# Designing a minibinder against a helical face of a chemoreceptor zinc-binding domain

The chemical problem at this site is how to cover a helical surface where glycines, small hydroxyl side chains and hydrophobic groups lie among lysines, arginines and histidines. Burying the nonpolar parts is generally favorable, but taking water away from their polar neighbors has a cost. The target is a chemoreceptor zinc-binding domain-containing protein from Rhodobacterales, and the design is a 92-residue minibinder that meets it with strands and loops.

Target sequence: MSTPEIYQKLTDAIGAHGAWKHRLRVAVHMNDRQDLVKDAGDHHNCAFGRWLDGLSPEVRGSQEAQETIRRHAEFHSKASKVAQKIVLGQKDLALALLDAEFSEASKVLTSAVSRWKFAVSR

Starting binder: MEKRERLRRLIEELRKRMREVFRRLLREAKKGGYVNININIDGVLVYFYYDPIFDDLEVQLIVPDDEEEKEILLKEVEELLKEMKKKLKKLR

The two are predicted to dock like this:
Amino acid sequence: MSTPEIYQKLTDAIGAHGAWKHRLRVAVHMNDRQDLVKDAGDHHNCAFGRWLDGLSPEVRGSQEAQETIRRHAEFHSKASKVAQKIVLGQKDLALALLDAEFSEASKVLTSAVSRWKFAVSR
Amino acid sequence: MEKRERLRRLIEELRKRMREVFRRLLREAKKGGYVNININIDGVLVYFYYDPIFDDLEVQLIVPDDEEEKEILLKEVEELLKEMKKKLKKLR
């Protein structure tokens, strides 16, 4: 896989995962997100997760790729926790998780992806 | 380019680009929903996240290899963000 292709995929991932806070916050207010829990929790089945799973051992072996894989799984874990509270009708707890540990996981993932973008740009 | 000169230039460019980004955020937000805009200023990445439904504007700054520069630029971003949020309230 070429460096420009990796760079573009990492750029797309930032955009796609950046929208999750909005998606989860809307779901708190709409009170109907059965498929939300499925989508939030399955980091292997989102487009970026599938792309990560398909990478060669050489590309996956880099420190930046490994950190991104770990932070991506953590991101979806935190998103799933928020989604589970939404489904249970626990709106105050869902918002607390969203603004605390989910928001932190989102920033950490964006930082890891950005470090990988810097690494492939050099 | 010297570090102080680079930082002064980055701050000036950041201020200029923030006004442009603010206008873009408003235009794209009128189409509905969440807006994500990113810019690159000489290697400094700035991500803007705007949710017009909840009036939530966030900015994340990524500065490679310089914690001192990051701290200074973060203060500038925080000041500019307060100004942008104030202008958003006046438009509402």

Every structure and binding effect here is a computational prediction, not a measurement. Each mutant is made from the best design so far, the incumbent, and compared with it. All edits are in the binder.

## The third strand and its adjoining loop

E58G is predicted to weaken binding severely. In the incumbent, E58 on the third strand forms a salt bridge with target K21, whereas the mutant cannot be placed reliably on the target. Glycine removes the charge and may also loosen the strand, so either could be responsible. The starting design stays.

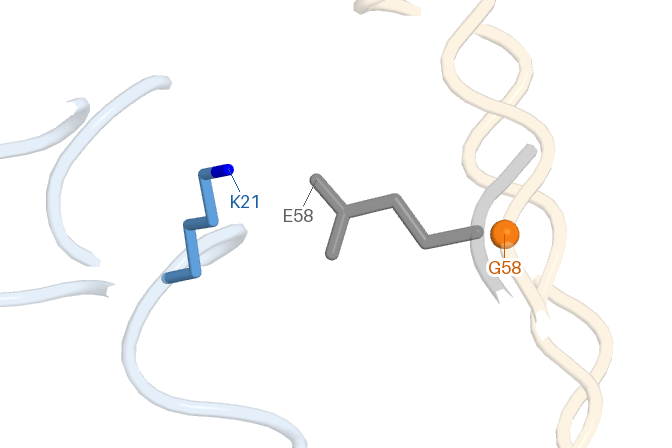
E58G near target K21, with the mutant laid onto the earlier pose, the old side chain in gray, the new residue in orange and the target in blue. In every panel, a dashed line is a polar contact in that particular model; the text counts only contacts that most of the models share.

P64E is predicted to strengthen binding greatly. The binder's loop proline rests against target F118; glutamate keeps that contact and adds a salt bridge to target R122. Binder N36 also settles against target G15. Glutamate probably suits this spot because its methylenes can lie on the ring while its carboxylate reaches the arginine. This mutant becomes the incumbent.

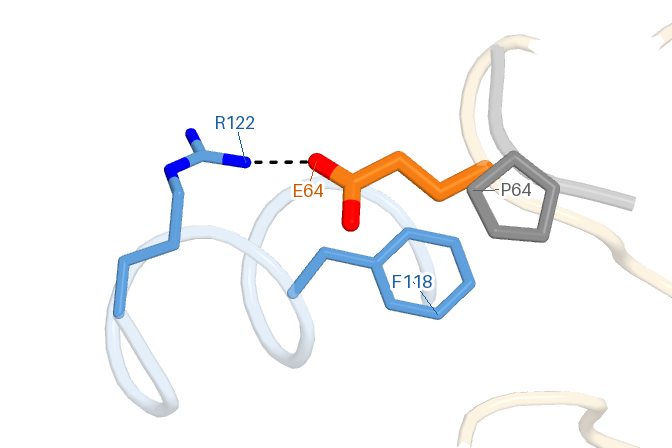
P64E with target F118 and R122.

## The first strand and its surroundings

For Y34R+Y47F, the predicted effect is strongly negative. Binder Y34, in a loop, covers target G18, A19 and H22 and hydrogen-bonds to the G18 backbone. Binder Y47, on the second strand, touches target I14 and T110 and hydrogen-bonds to S114. The mutant has no dependable pose and is dropped. Arginine may be unwelcome on this basic surface, but the two edits cannot be separated.

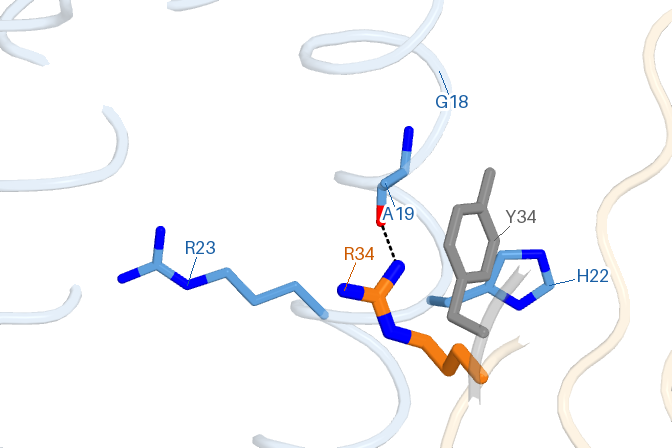
Y34R with target G18, A19, H22 and R23.

N38V is predicted to impair binding badly and is discarded. This first-strand position trades contact with target T11 for contact with I14. Binder N36 and Y49 gain interactions, but Y34 loses its hold on target G18, and Y47 its hydrogen bond to target S114. The branched valine may shift how the whole sheet sits.

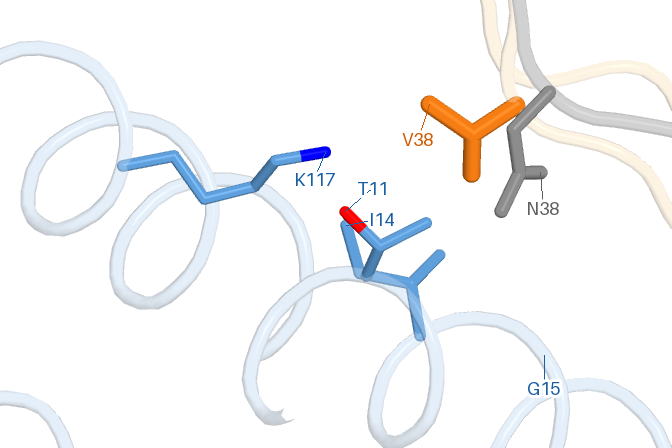
N38V with target T11, I14, G15 and K117.

N36Y is predicted to improve binding and is carried forward. On the first strand, asparagine touches only target G15, while tyrosine spans I14 and G15 and hydrogen-bonds to the T11 backbone. Binder Y47 also gains a hydrogen bond to target K117. A glycine leaves the helix surface exposed, and a broad ring plausibly fills that space better.

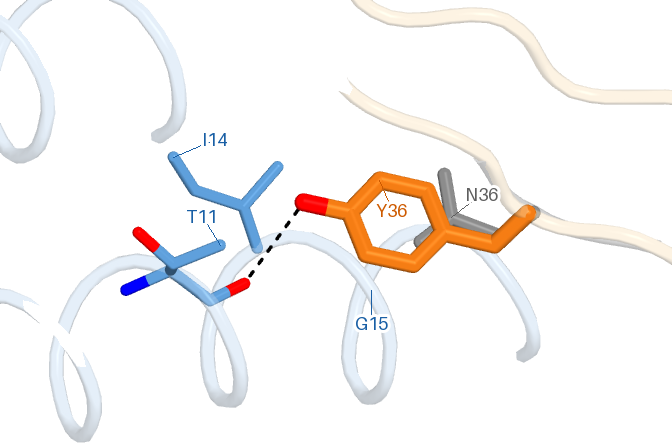
N36Y with target T11, I14 and G15.

E28R leaves predicted binding essentially unchanged, so the incumbent stays. The position is on the binder's first helix, where neither side chain makes lasting contact with the target, which probably explains why a charge reversal matters so little.

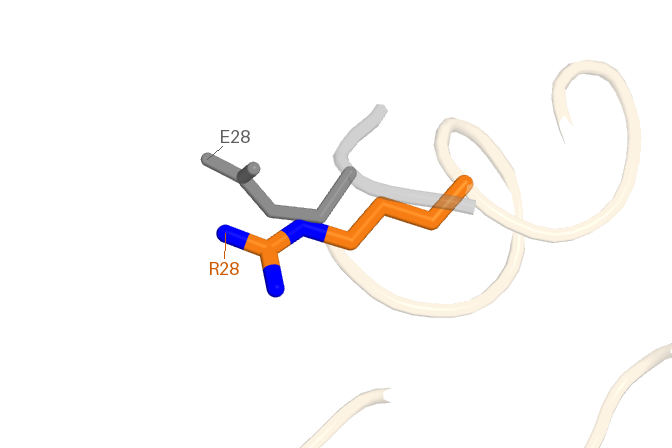
E28R, with no target residue near enough to draw.

Y36R+L45N is predicted to weaken binding sharply and is rejected. It replaces both the ring over target I14 and G15 and the second-strand leucine against target S114 and F118. No trustworthy pose emerges, so the new contacts are unknown. Lost hydrophobic cover is a reasonable guess, at either position or both.

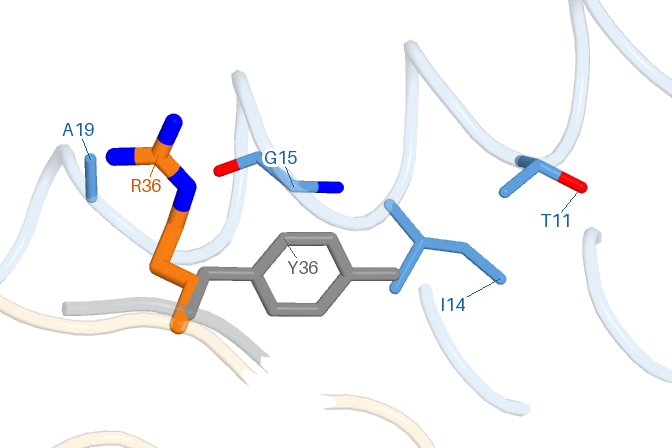
Y36R with target T11, I14, G15 and A19.

## The flanks around target V26 and F118

The predicted effect of F54W+E64I is strongly negative. In the loop after the second strand, tryptophan meets target R25, V26 and H29, just as phenylalanine does. Binder I64 touches target R115 and F118 but cannot form the salt bridge to R122. Elsewhere, hydrogen bonds to target T11 and K117 disappear, and binder I62 leaves F118. The lost charge is a plausible cause, though the bulkier tryptophan could also disturb the fit. Neither edit is kept.

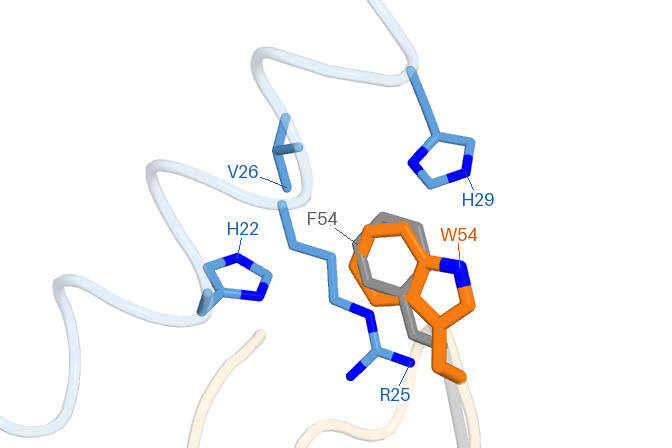
F54W with target H22, R25, V26 and H29.

L45Q is predicted to impair binding. Leucine lies against target S114 and F118; glutamine keeps F118 and hydrogen-bonds to target Y7 and K117, while binder N38 picks up target T11 and K117. The new polar bonds apparently fail to repay the cost of burying an amide in place of a hydrocarbon. Leucine stays.

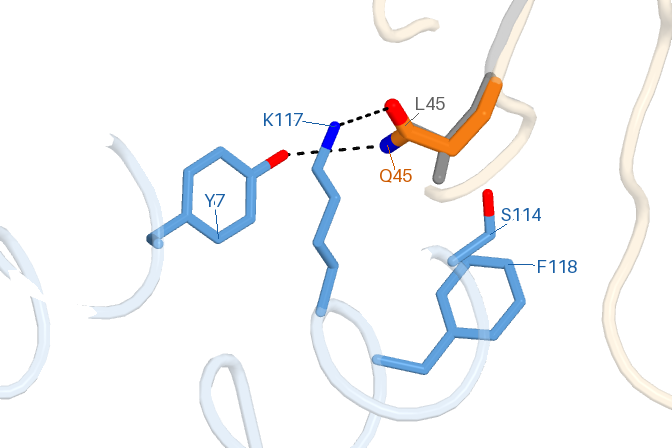
L45Q with target Y7, S114, K117 and F118.

With F54S+I62L, the predicted effect is negative, and the incumbent holds. Serine keeps target R25 but gives up V26 and H29. On the third strand, isoleucine reaches target S111, S114 and F118, whereas leucine reaches only S111. Binder D51 and I53 gain contacts around target R25, while binder Y49 loses target I14. Both edited sites cover less of the target, so either may contribute.

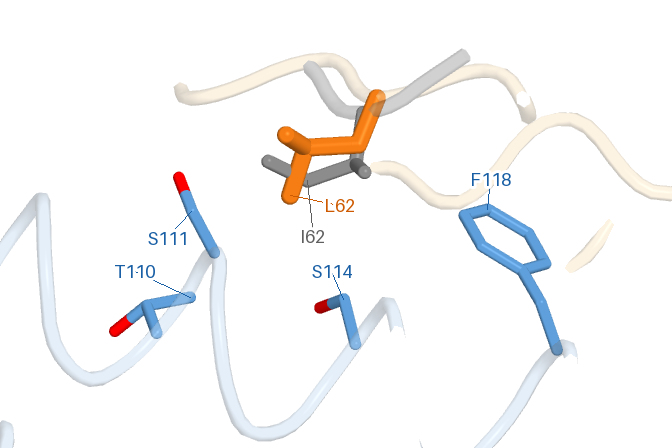
I62L with target T110, S111, S114 and F118.

F54L is predicted to weaken binding and is set aside. Like serine, leucine retains target R25 and loses V26 and H29. Binder Q60 also lets go of target K107, although binder N38 gains target T11. This single edit suggests that hydrophobicity is not enough at position 54 and that the ring's reach matters.

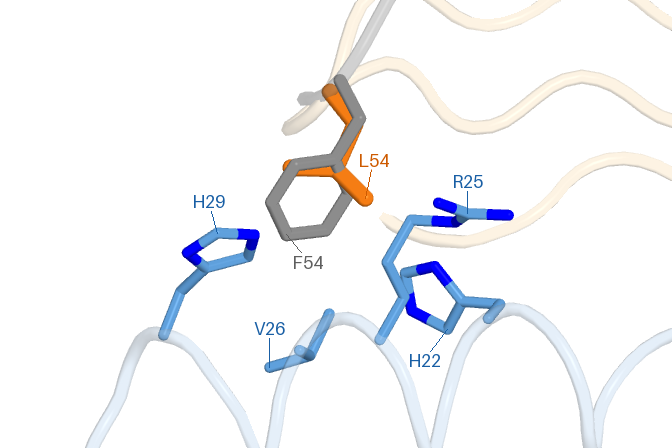
F54L with target H22, R25, V26 and H29.

I53R+E58K is predicted to impair binding severely and is not kept. Loop residue I53 only grazes target H22, and arginine does little more, brushing H22 and V26. Binder K58 puts a positive charge beside target K21 in place of a salt bridge. Binder Y47 and Y49 also lose target K117 and I14, respectively. Repulsion is the likely explanation, though both edits add positive charge and may share the blame.

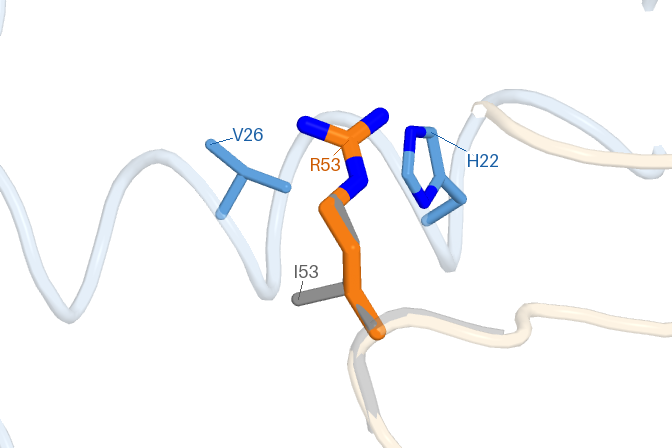
I53R with target H22 and V26.

## The sheet face around target I14 and G18

Y34F+Y49F is predicted to strengthen binding, making it the new incumbent. Binder F34 still covers target G18, A19 and H22, without the backbone hydrogen bond, and F49 on the second strand still covers target I14 and G18. The salt bridge from binder E58 to target K21 and the hydrogen bond from binder Q60 to target K107 also drop out. The contacts do not explain the gain; perhaps one or both rings are easier to bury without a hydroxyl.

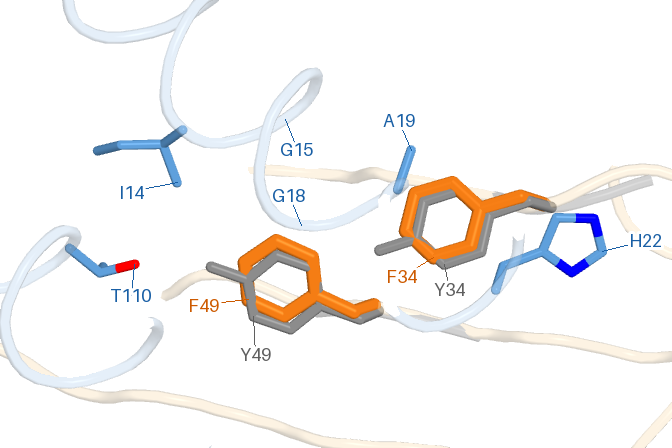
Y34F+Y49F with target I14, G15, G18, A19, H22 and T110.

For Y47H, the predicted effect is neutral, and the incumbent keeps its tyrosine. Histidine preserves the contacts with target I14 and T110 and the hydrogen bond to S114, but not the one to K117. Binder Q60 regains its bond to target K107 as binder Y36 loses its bond to target T11. A smaller polar ring seems able to do much the same job.

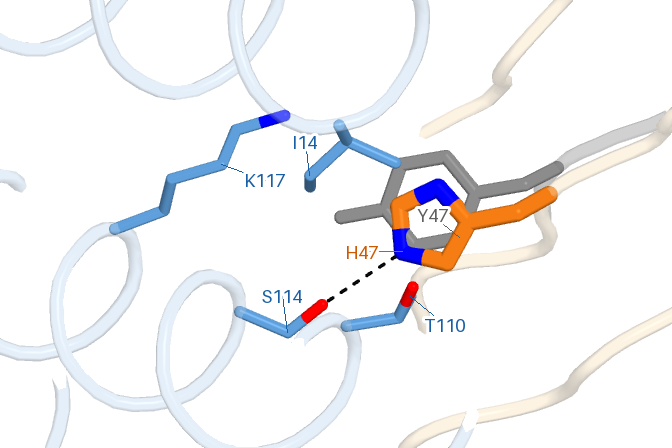
Y47H with target I14, T110, S114 and K117.

F34P+Y36L is predicted to weaken binding. Proline touches target A19 and H22 but uncovers G18, and leucine keeps target I14 and G15 without the bond to T11. Binder E58 and Q60 recover polar contacts, seemingly without making up the difference. Flat rings may suit this glycine-bearing surface better, or proline may distort the loop. Both aromatics stay.

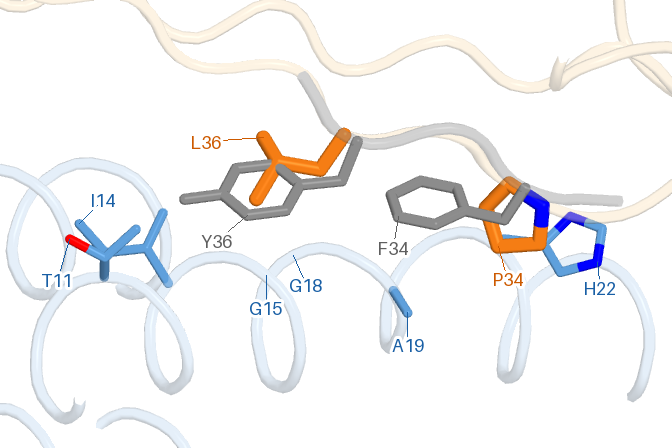
F34P+Y36L with target T11, I14, G15, G18, A19 and H22.

Y47Q is predicted to impair binding greatly and is discarded. Glutamine retains target I14 but loses T110 and the hydrogen bonds to S114 and K117. Binder Q60 also loses target T110, and binder Y36 its bond to target T11. Since histidine tolerates the K117 and T11 losses, the likelier cause is the missing ring and its fit against T110 and S114.

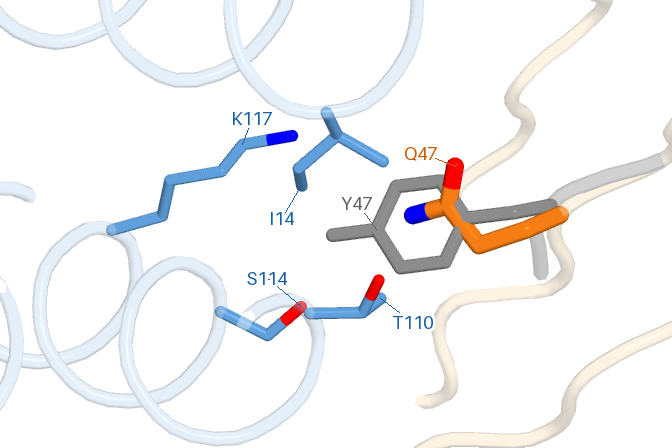
Y47Q with target I14, T110, S114 and K117.

The predicted effect of N40E+Y47H is positive, and both edits are kept. On the first strand, N40 hydrogen-bonds to target Y7; glutamate keeps that bond, lies against the ring and adds a salt bridge to target K117. Histidine again holds target I14, T110 and S114 while releasing K117. Elsewhere, bonds to target K21 and K107 return, while binder Y36 loses its bond to target T11 and binder D56 its salt bridge to target R25. Because Y47H alone is neutral on the same incumbent, the gain points to N40E, possibly helped by histidine leaving K117 free.

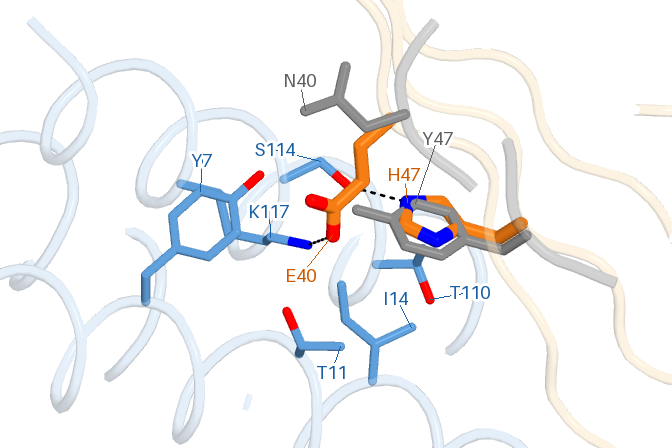
N40E+Y47H with target Y7, T11, I14, T110, S114 and K117.

## The whole interface

The best design overall carries Y34F+N36Y+N40E+Y47H+Y49F+P64E. It is predicted to bind far better than the starting design, and its interface is modelled with confidence.

Final binder: MEKRERLRRLIEELRKRMREVFRRLLREAKKGGFVYINIEIDGVLVHFFYDPIFDDLEVQLIVEDDEEEKEILLKEVEELLKEMKKKLKKLR

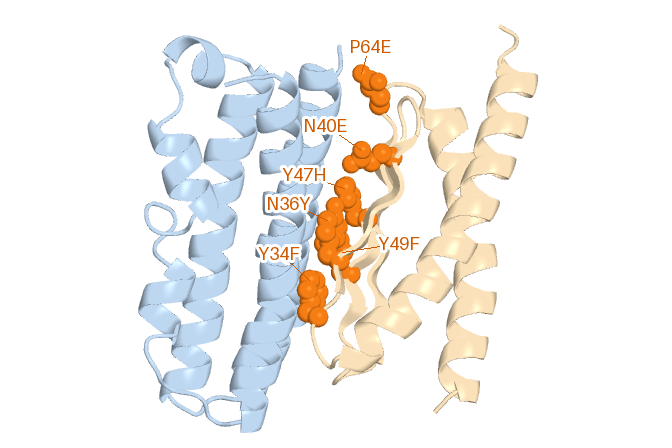
The final complex, with the target in pale blue, the binder in pale orange and the side chains that differ from the start as orange spheres.

The predictions favor aromatic cover along the target helix from I14 to H29: binder F34, Y36 and F49 over the patch around the glycines, and F54 across target R25, V26 and H29. At binder position 47, they favor a ring that can hydrogen-bond to target S114, either tyrosine or histidine. Near target F118, the preferred designs keep hydrophobic L45 and I62, although I62 is never tested alone.

Around that core, the predictions favor glutamates facing the target's basic residues: binder E40 by K117, E58 by K21 and E64 near R122. Individual salt bridges come and go, and the final model shows E64 only against target F118, so general charge matching may matter more than any fixed pair. The changes to avoid, on these predictions, are added positive charge at the interface, nonaromatic replacements for the contacting rings, glycine at binder position 58, valine at 38, and trading the leucine at 45 for extra hydrogen bonds.